# Editing a nanobody against a bacterial Sel1 repeat protein

The starting design is a 121-residue nanobody that sits against a mostly helical surface of a bacterial Sel1 repeat family protein. All structures and binding outcomes here are computed from modeled complexes, not measured.

Target: MEKKGDENPMSQTLSHQQNLVKNFLKGINFSILLAVFSFSSASFANDFDEGLEAIHGTDYKKALKILVPLASKGHAPSQYNLGVMHEWGNGVPKDYVKAMKWYRLSAKGSHKDAQNNLGAMYSKGEGTEQNFINALKWFLISAENGSEAGIKNIDIIEKRMSQEQITKARKLAREWSKKHREKEL

Starting nanobody: QVQLVESGGGVVQPGRSLRLSCAASGFGFKIISEGWYRQAPGKQRELVARINLVIEEINYADSVKGRFTISRDNSKNTMYLQMNSLKPEDTAVYYCAAFILDSSGNARDHWGQGTQVTVSS

Numbering is sequential along each chain, with no antibody scheme, so residues numbered above 121 always belong to the target.

In the binder's CDR2 loop, Asn52 hydrogen-bonds to target Glu144, Val54 rests against Leu140, Ala143 and Glu144, Ile55 lies along Arg174, and Glu57 forms a salt bridge with Arg181. From CDR1, Lys30 touches Ile151, while Ile32 meets Glu144 and Gly146. CDR3 places Phe99 against Asn145 and Gly146.

Each candidate is compared with the parent sequence, the best design so far.

## Ile55Asp

Q: What happens when Ile55Asp puts a negative charge in CDR2?

A: The candidate ranks far lower and is dropped. Ile55 packs against target Arg174 and shares a backbone hydrogen bond with it, whereas the aspartate version cannot be placed reliably. A nearby arginine apparently does not compensate for lost nonpolar surface.

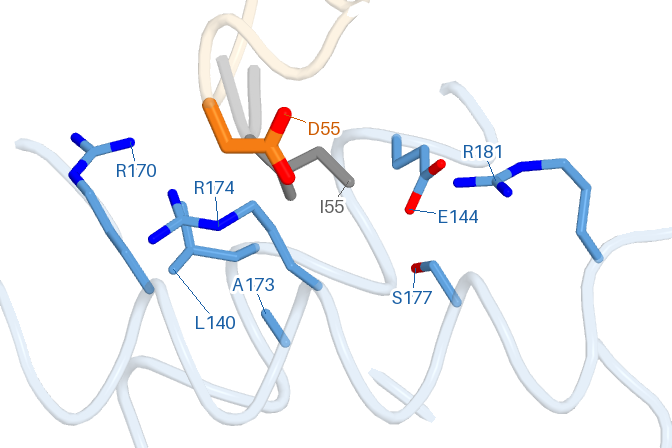
Ile55Asp is laid onto the parent's pose near Glu144 and Arg174, with the old side chain gray, the new one orange and target residues blue. Throughout, dashed lines are the polar contacts of just the one model drawn; a bond that most other predictions lack is treated as absent in the text.

## Phe99Gln

Q: How does Phe99Gln, a polar edit in CDR3, fare?

A: It is predicted to bind far more weakly, so Phe99 stays. The ring covers target Asn145 and Gly146, and with glutamine no dependable pose emerges. Glycine leaves backbone exposed, which may suit a flat ring.

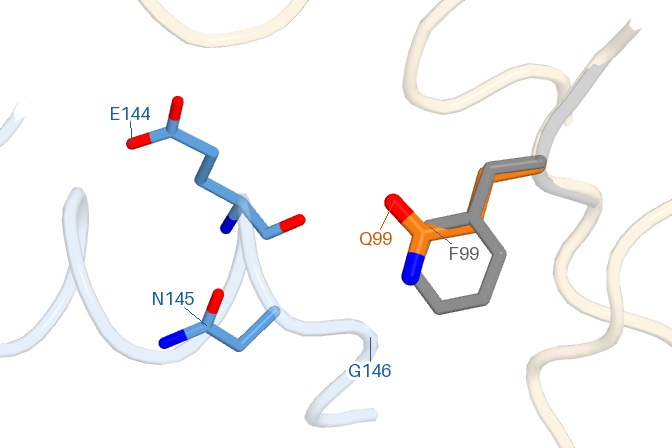
Phe99Gln is overlaid on the parent's pose beside target Glu144, Asn145 and Gly146.

## Phe99Lys

Q: What about Phe99Lys, which adds a positive charge?

A: This edit is computed to be strongly unfavorable and is discarded. The ring's contacts with Asn145 and Gly146 give way to an uncertain pose, perhaps because a thin, flexible chain covers that surface poorly.

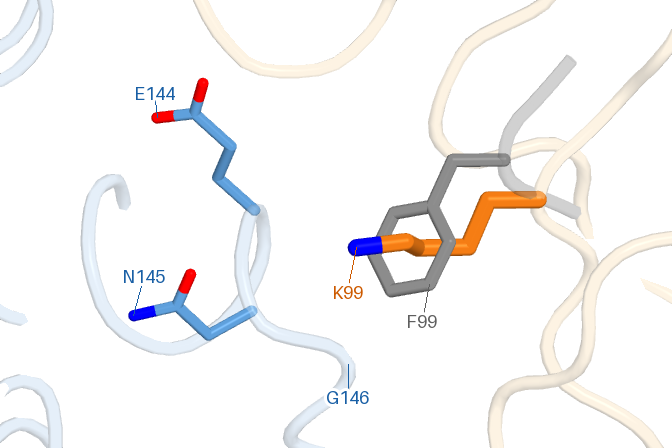
Phe99Lys appears with target Glu144, Asn145 and Gly146.

## Phe99Arg

Q: Where does Phe99Arg, with its flat, charged tip, rank?

A: It ranks far worse, leaving the parent sequence unchanged. No reliable arrangement replaces the packing on Asn145 and Gly146. Taken together, the polar replacements suggest that this spot prefers a nonpolar ring.

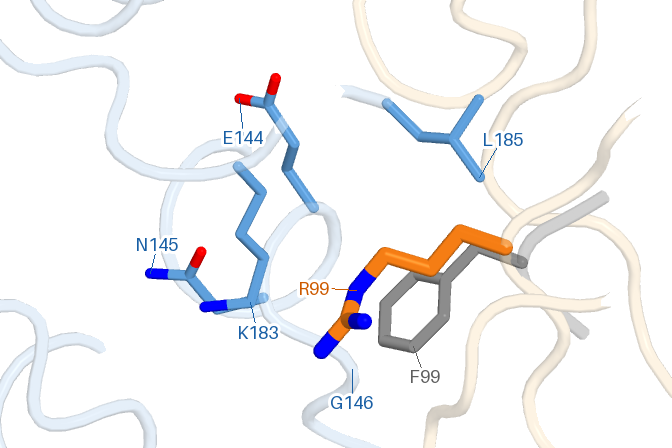
Phe99Arg is shown with target residues including Asn145, Gly146 and Lys183.

## Val54Phe

Q: What does enlarging a CDR2 side chain with Val54Phe do?

A: The candidate ranks far higher and becomes the parent sequence. Valine touches target Leu140, Ala143 and Glu144; phenylalanine packs against Ala143 and Ile151, keeping the backbone hydrogen bond to Arg170. Binder Ile32 also reaches Ile151, and Glu56 gains packing and a salt bridge with Arg170. The ring probably fills a hydrophobic patch more fully and helps its neighbors settle.

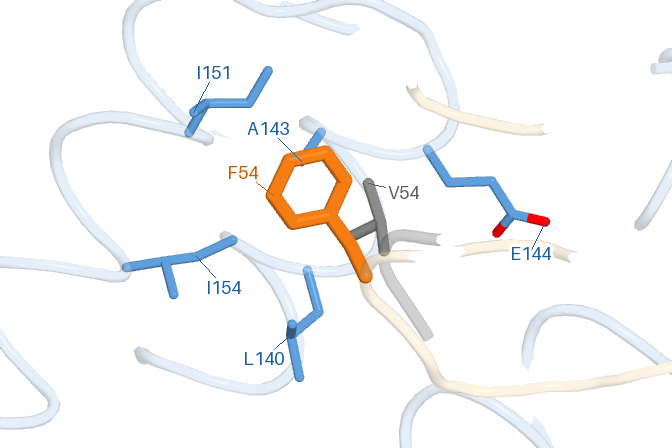
Val54Phe is drawn among target Leu140, Ala143, Glu144, Ile151 and Ile154.

## Glu34Met

Q: How does removing a CDR1 charge with Glu34Met turn out?

A: It comes out far behind in the prediction and is not kept. Glu34 has no steady target contact, yet methionine leaves the pose in doubt. The contacts do not explain this.

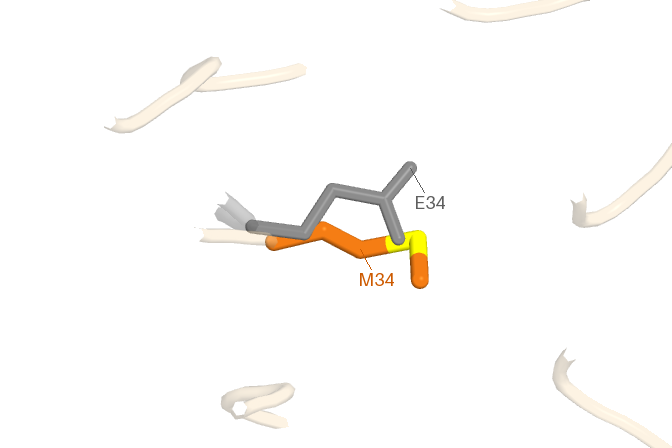
Glu34Met is shown with no target residue close enough to draw.

## Lys30Asp

Q: What follows when Lys30Asp reverses a charge in CDR1?

A: Predicted binding is much weaker, and Lys30 remains. Lysine leans on target Ile151, while the aspartate candidate finds no convincing placement. Lysine's long hydrocarbon stem may be what matters, although a charge effect is also possible.

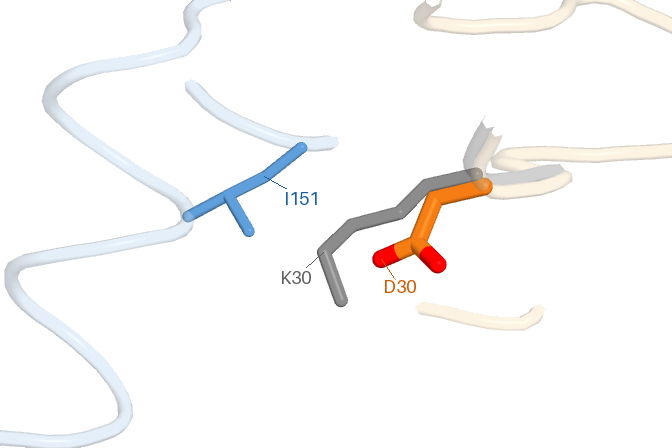
Lys30Asp is laid onto the parent's pose next to target Ile151.

## Asp109Phe

Q: What is the effect of Asp109Phe, an aromatic edit in CDR3?

A: The ranking is about the same, so the parent sequence stands. Asp109 touches target Leu185, whereas phenylalanine has no lasting partner, and binder Ile32 loses contact with Gly146. Neither loss seems costly here.

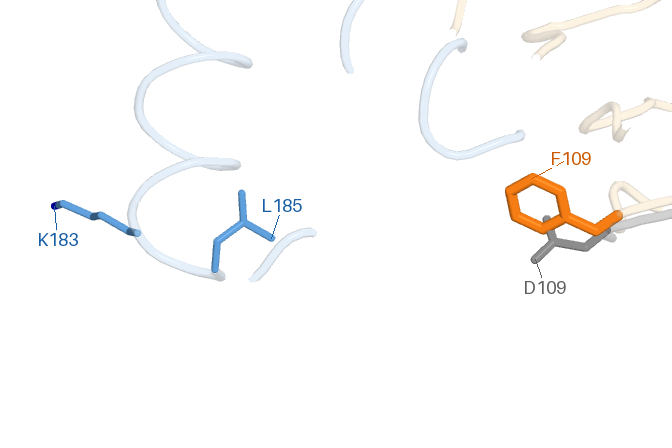
Asp109Phe appears with target Lys183 and Leu185.

## Asn52Asp

Q: How does Asn52Asp, turning a CDR2 amide into an acid, compare?

A: It comes out roughly level and is not adopted. Asparagine hydrogen-bonds to target Glu144. Aspartate brings a like charge near that glutamate but forms a salt bridge with Arg181, so repulsion and attraction plausibly cancel.

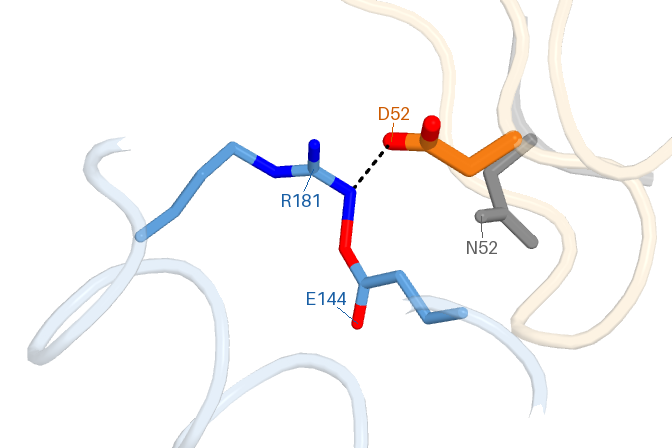
Asn52Asp is shown with target Glu144 and Arg181.

## Asp109Val

Q: What does Asp109Val, a small branched replacement, bring to CDR3?

A: The candidate ranks far lower and is set aside. Valine loses the contact with target Leu185, but so does phenylalanine at no evident cost, so that loss cannot explain the result. Valine's branching might alter the loop's shape.

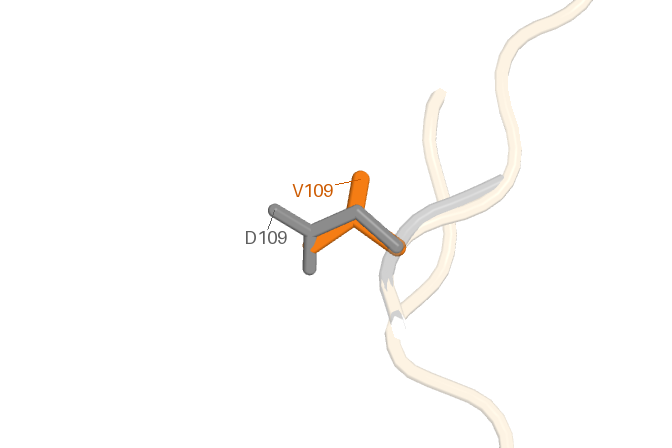
Asp109Val is shown with the old binder laid onto the new pose and no target residue in drawing range.

## Gly28Ser

Q: Where does Gly28Ser in CDR1 leave the design?

A: It ranks better and is carried forward. Neither residue makes steady contact with the target, so the interface offers no direct explanation. Serine is less flexible than glycine and may steady the loop.

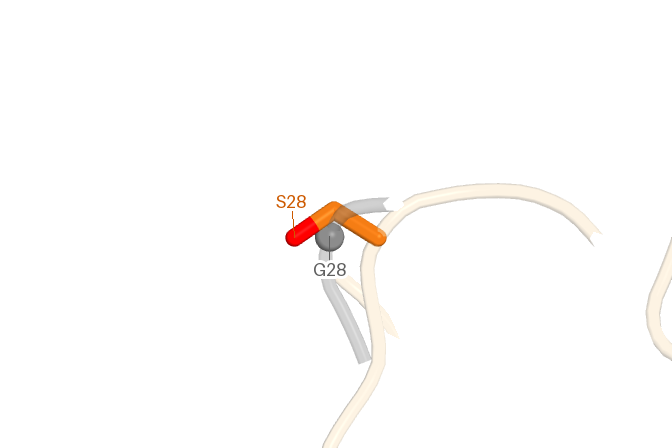
Gly28Ser appears with no target residue near enough to draw.

## Glu34Met with Ser28 present

Q: How does Glu34Met fare in the new parent sequence?

A: It is again computed to be strongly unfavorable, and Glu34 stays. As before, glutamate has no consistent target partner and methionine makes the pose uncertain. Glu34 may support the nanobody's own structure.

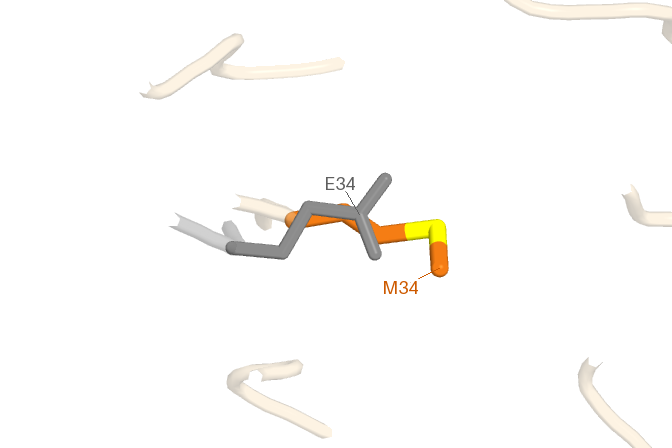
Glu34Met is shown without target residues, none being close enough.

## Phe54Trp

Q: What happens when Phe54Trp gives CDR2 a double ring?

A: The candidate ranks far worse, so Phe54 is retained. Phenylalanine now nestles against target Ala143, Ile151 and Ile154, while tryptophan yields no trustworthy pose. The patch seems to have room for more than valine but less than tryptophan.

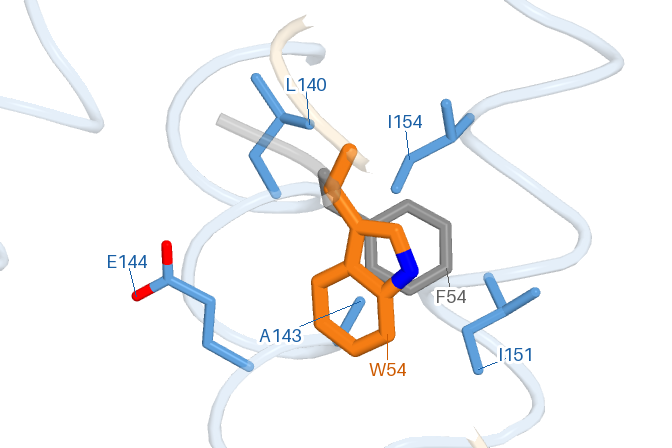
Phe54Trp is drawn with target residues including Ala143, Ile151 and Ile154.

## Arg50Leu

Q: How does Arg50Leu, removing a positive charge from CDR2, rank?

A: Far lower, and the edit is dropped. Arg50 sits near the like charge of target Arg181 but also hydrogen-bonds to the backbone of Glu184. With leucine the placement is unreliable, suggesting that this bond, or a structural role, outweighs any repulsion.

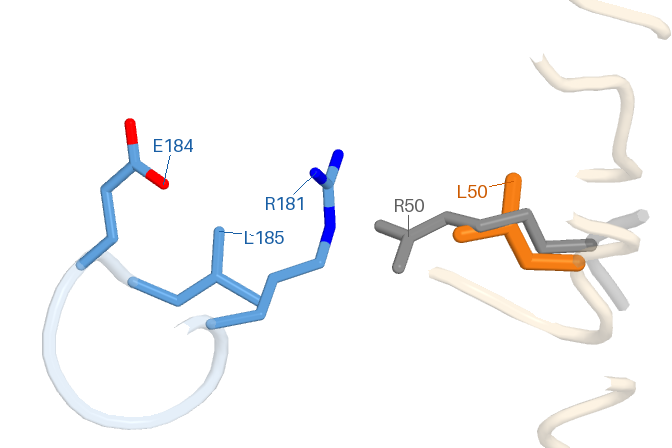
Arg50Leu appears with target Arg181, Glu184 and Leu185.

## Ser33Tyr

Q: What comes of adding a ring to CDR1 with Ser33Tyr?

A: The candidate is predicted to bind far more weakly and is discarded. Serine only grazes target Leu185, whereas tyrosine presses against Glu144. The new contact may crowd a residue that CDR2 already engages.

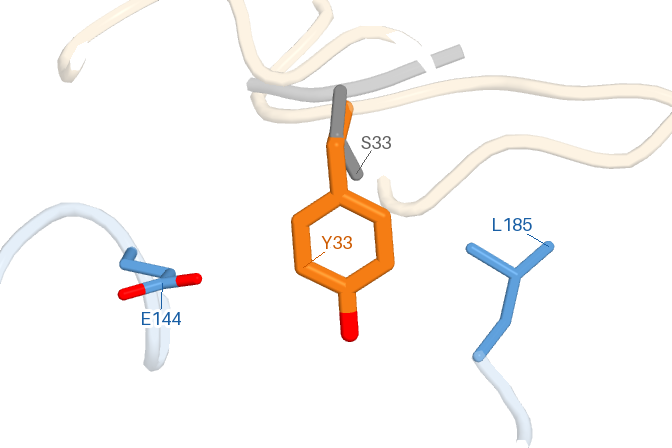
Ser33Tyr is shown with target Glu144 and Leu185.

## Asn52Lys

Q: What does a positive charge from Asn52Lys do in CDR2?

A: It comes out ahead in the prediction and joins the parent sequence. Asparagine's hydrogen bond to target Glu144 gives way to lysine packing against Glu144 and hydrogen-bonding to Ser177. Binder Leu53 and Phe54 gain backbone hydrogen bonds to Glu144, and Phe54 also packs against it. Meanwhile, Arg50 is no longer close to Arg181, and Asp109 leaves Leu185. The longer chain may let the loop close around Glu144, with its charge suiting that acidic neighbor.

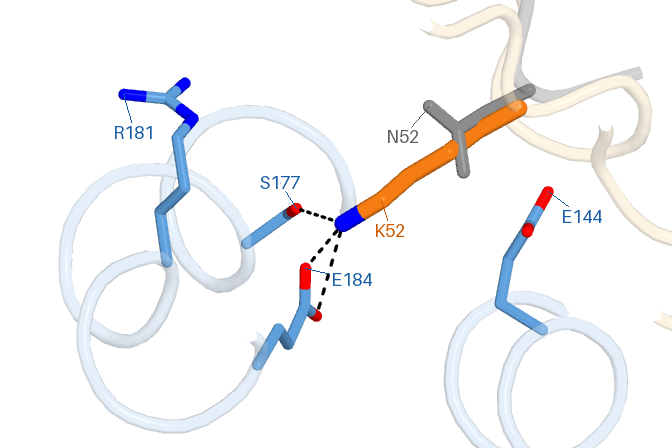
Asn52Lys is drawn with target Glu144, Ser177, Arg181 and Glu184.

## Asn59Gln

Q: How does lengthening a CDR2 amide with Asn59Gln turn out?

A: The ranking is essentially unchanged, and Asn59 stays. Both side chains rest against target Arg181, which apparently accepts either length.

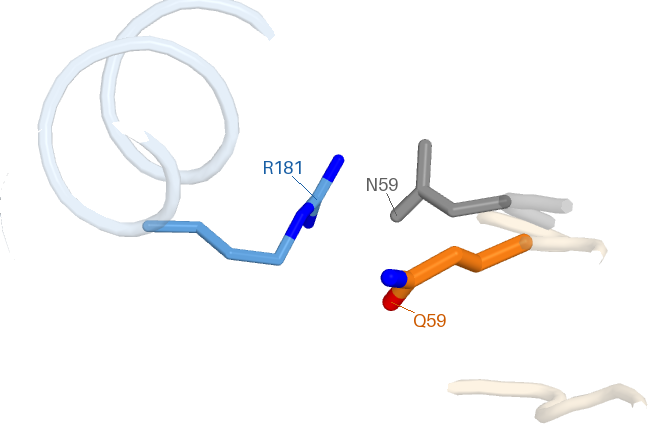
Asn59Gln appears beside target Arg181.

## Ile55Ala

Q: What results from Ile55Ala, a smaller nonpolar residue in CDR2?

A: It ranks far worse and is not kept. Ile55 now packs against target Leu140, Glu144 and Arg174, with backbone hydrogen bonds to Glu144 and Arg174. Alanine, like aspartate, gives no secure pose, which points to a need for hydrophobic bulk.

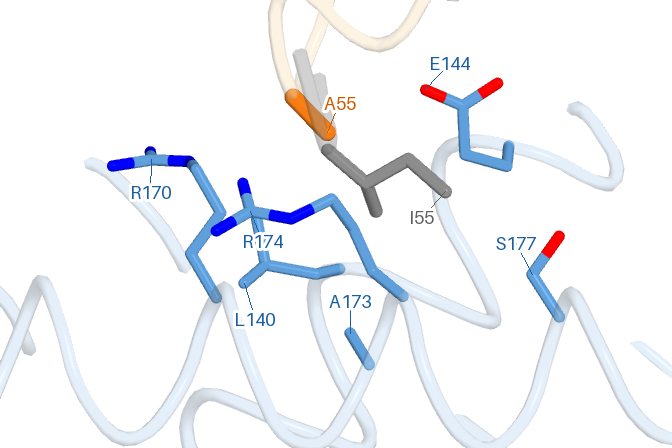
Ile55Ala is overlaid on the parent's pose near target Leu140, Glu144 and Arg174.

## What this target wants from a binder

The best design is Gly28Ser + Asn52Lys + Val54Phe. It ranks far higher than the start, and its interface is predicted with confidence.

Final nanobody: QVQLVESGGGVVQPGRSLRLSCAASGFSFKIISEGWYRQAPGKQRELVARIKLFIEEINYADSVKGRFTISRDNSKNTMYLQMNSLKPEDTAVYYCAAFILDSSGNARDHWGQGTQVTVSS

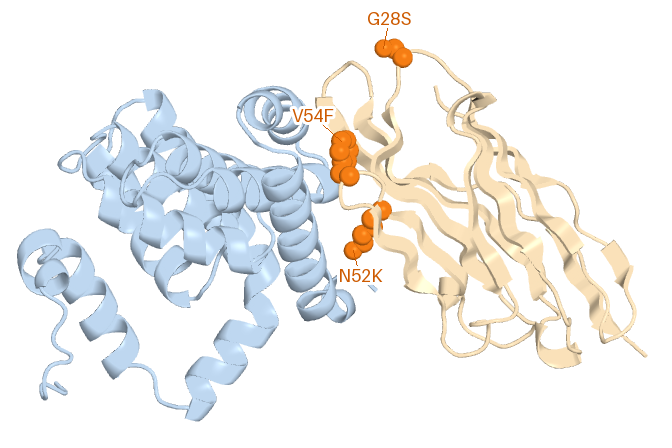
The whole final complex shows the target in pale blue, the binder in pale orange and the changed side chains as orange spheres.

The predictions favor an interface led by CDR2. Binder position 54 does best with phenylalanine against target Ala143, Ile151 and Ile154, and position 55 with isoleucine's bulk against Leu140 and Arg174. Lysine is preferred at 52, where it reaches Ser177 while the neighboring backbone bonds to Glu144. Glu57 pairs with Arg181, though no edit tests it.

Outside CDR2, the predictions favor Phe99's ring over target Asn145 and Gly146, Lys30's long chain on Ile151, and serine at 28, which lacks steady target contact.

They disfavor polar replacements at 99, alanine or aspartate at 55, aspartate at 30, tryptophan at 54 and tyrosine at 33. Glu34Met, Arg50Leu and Asp109Val also rank far lower, so a residue with little target contact is not necessarily free to change.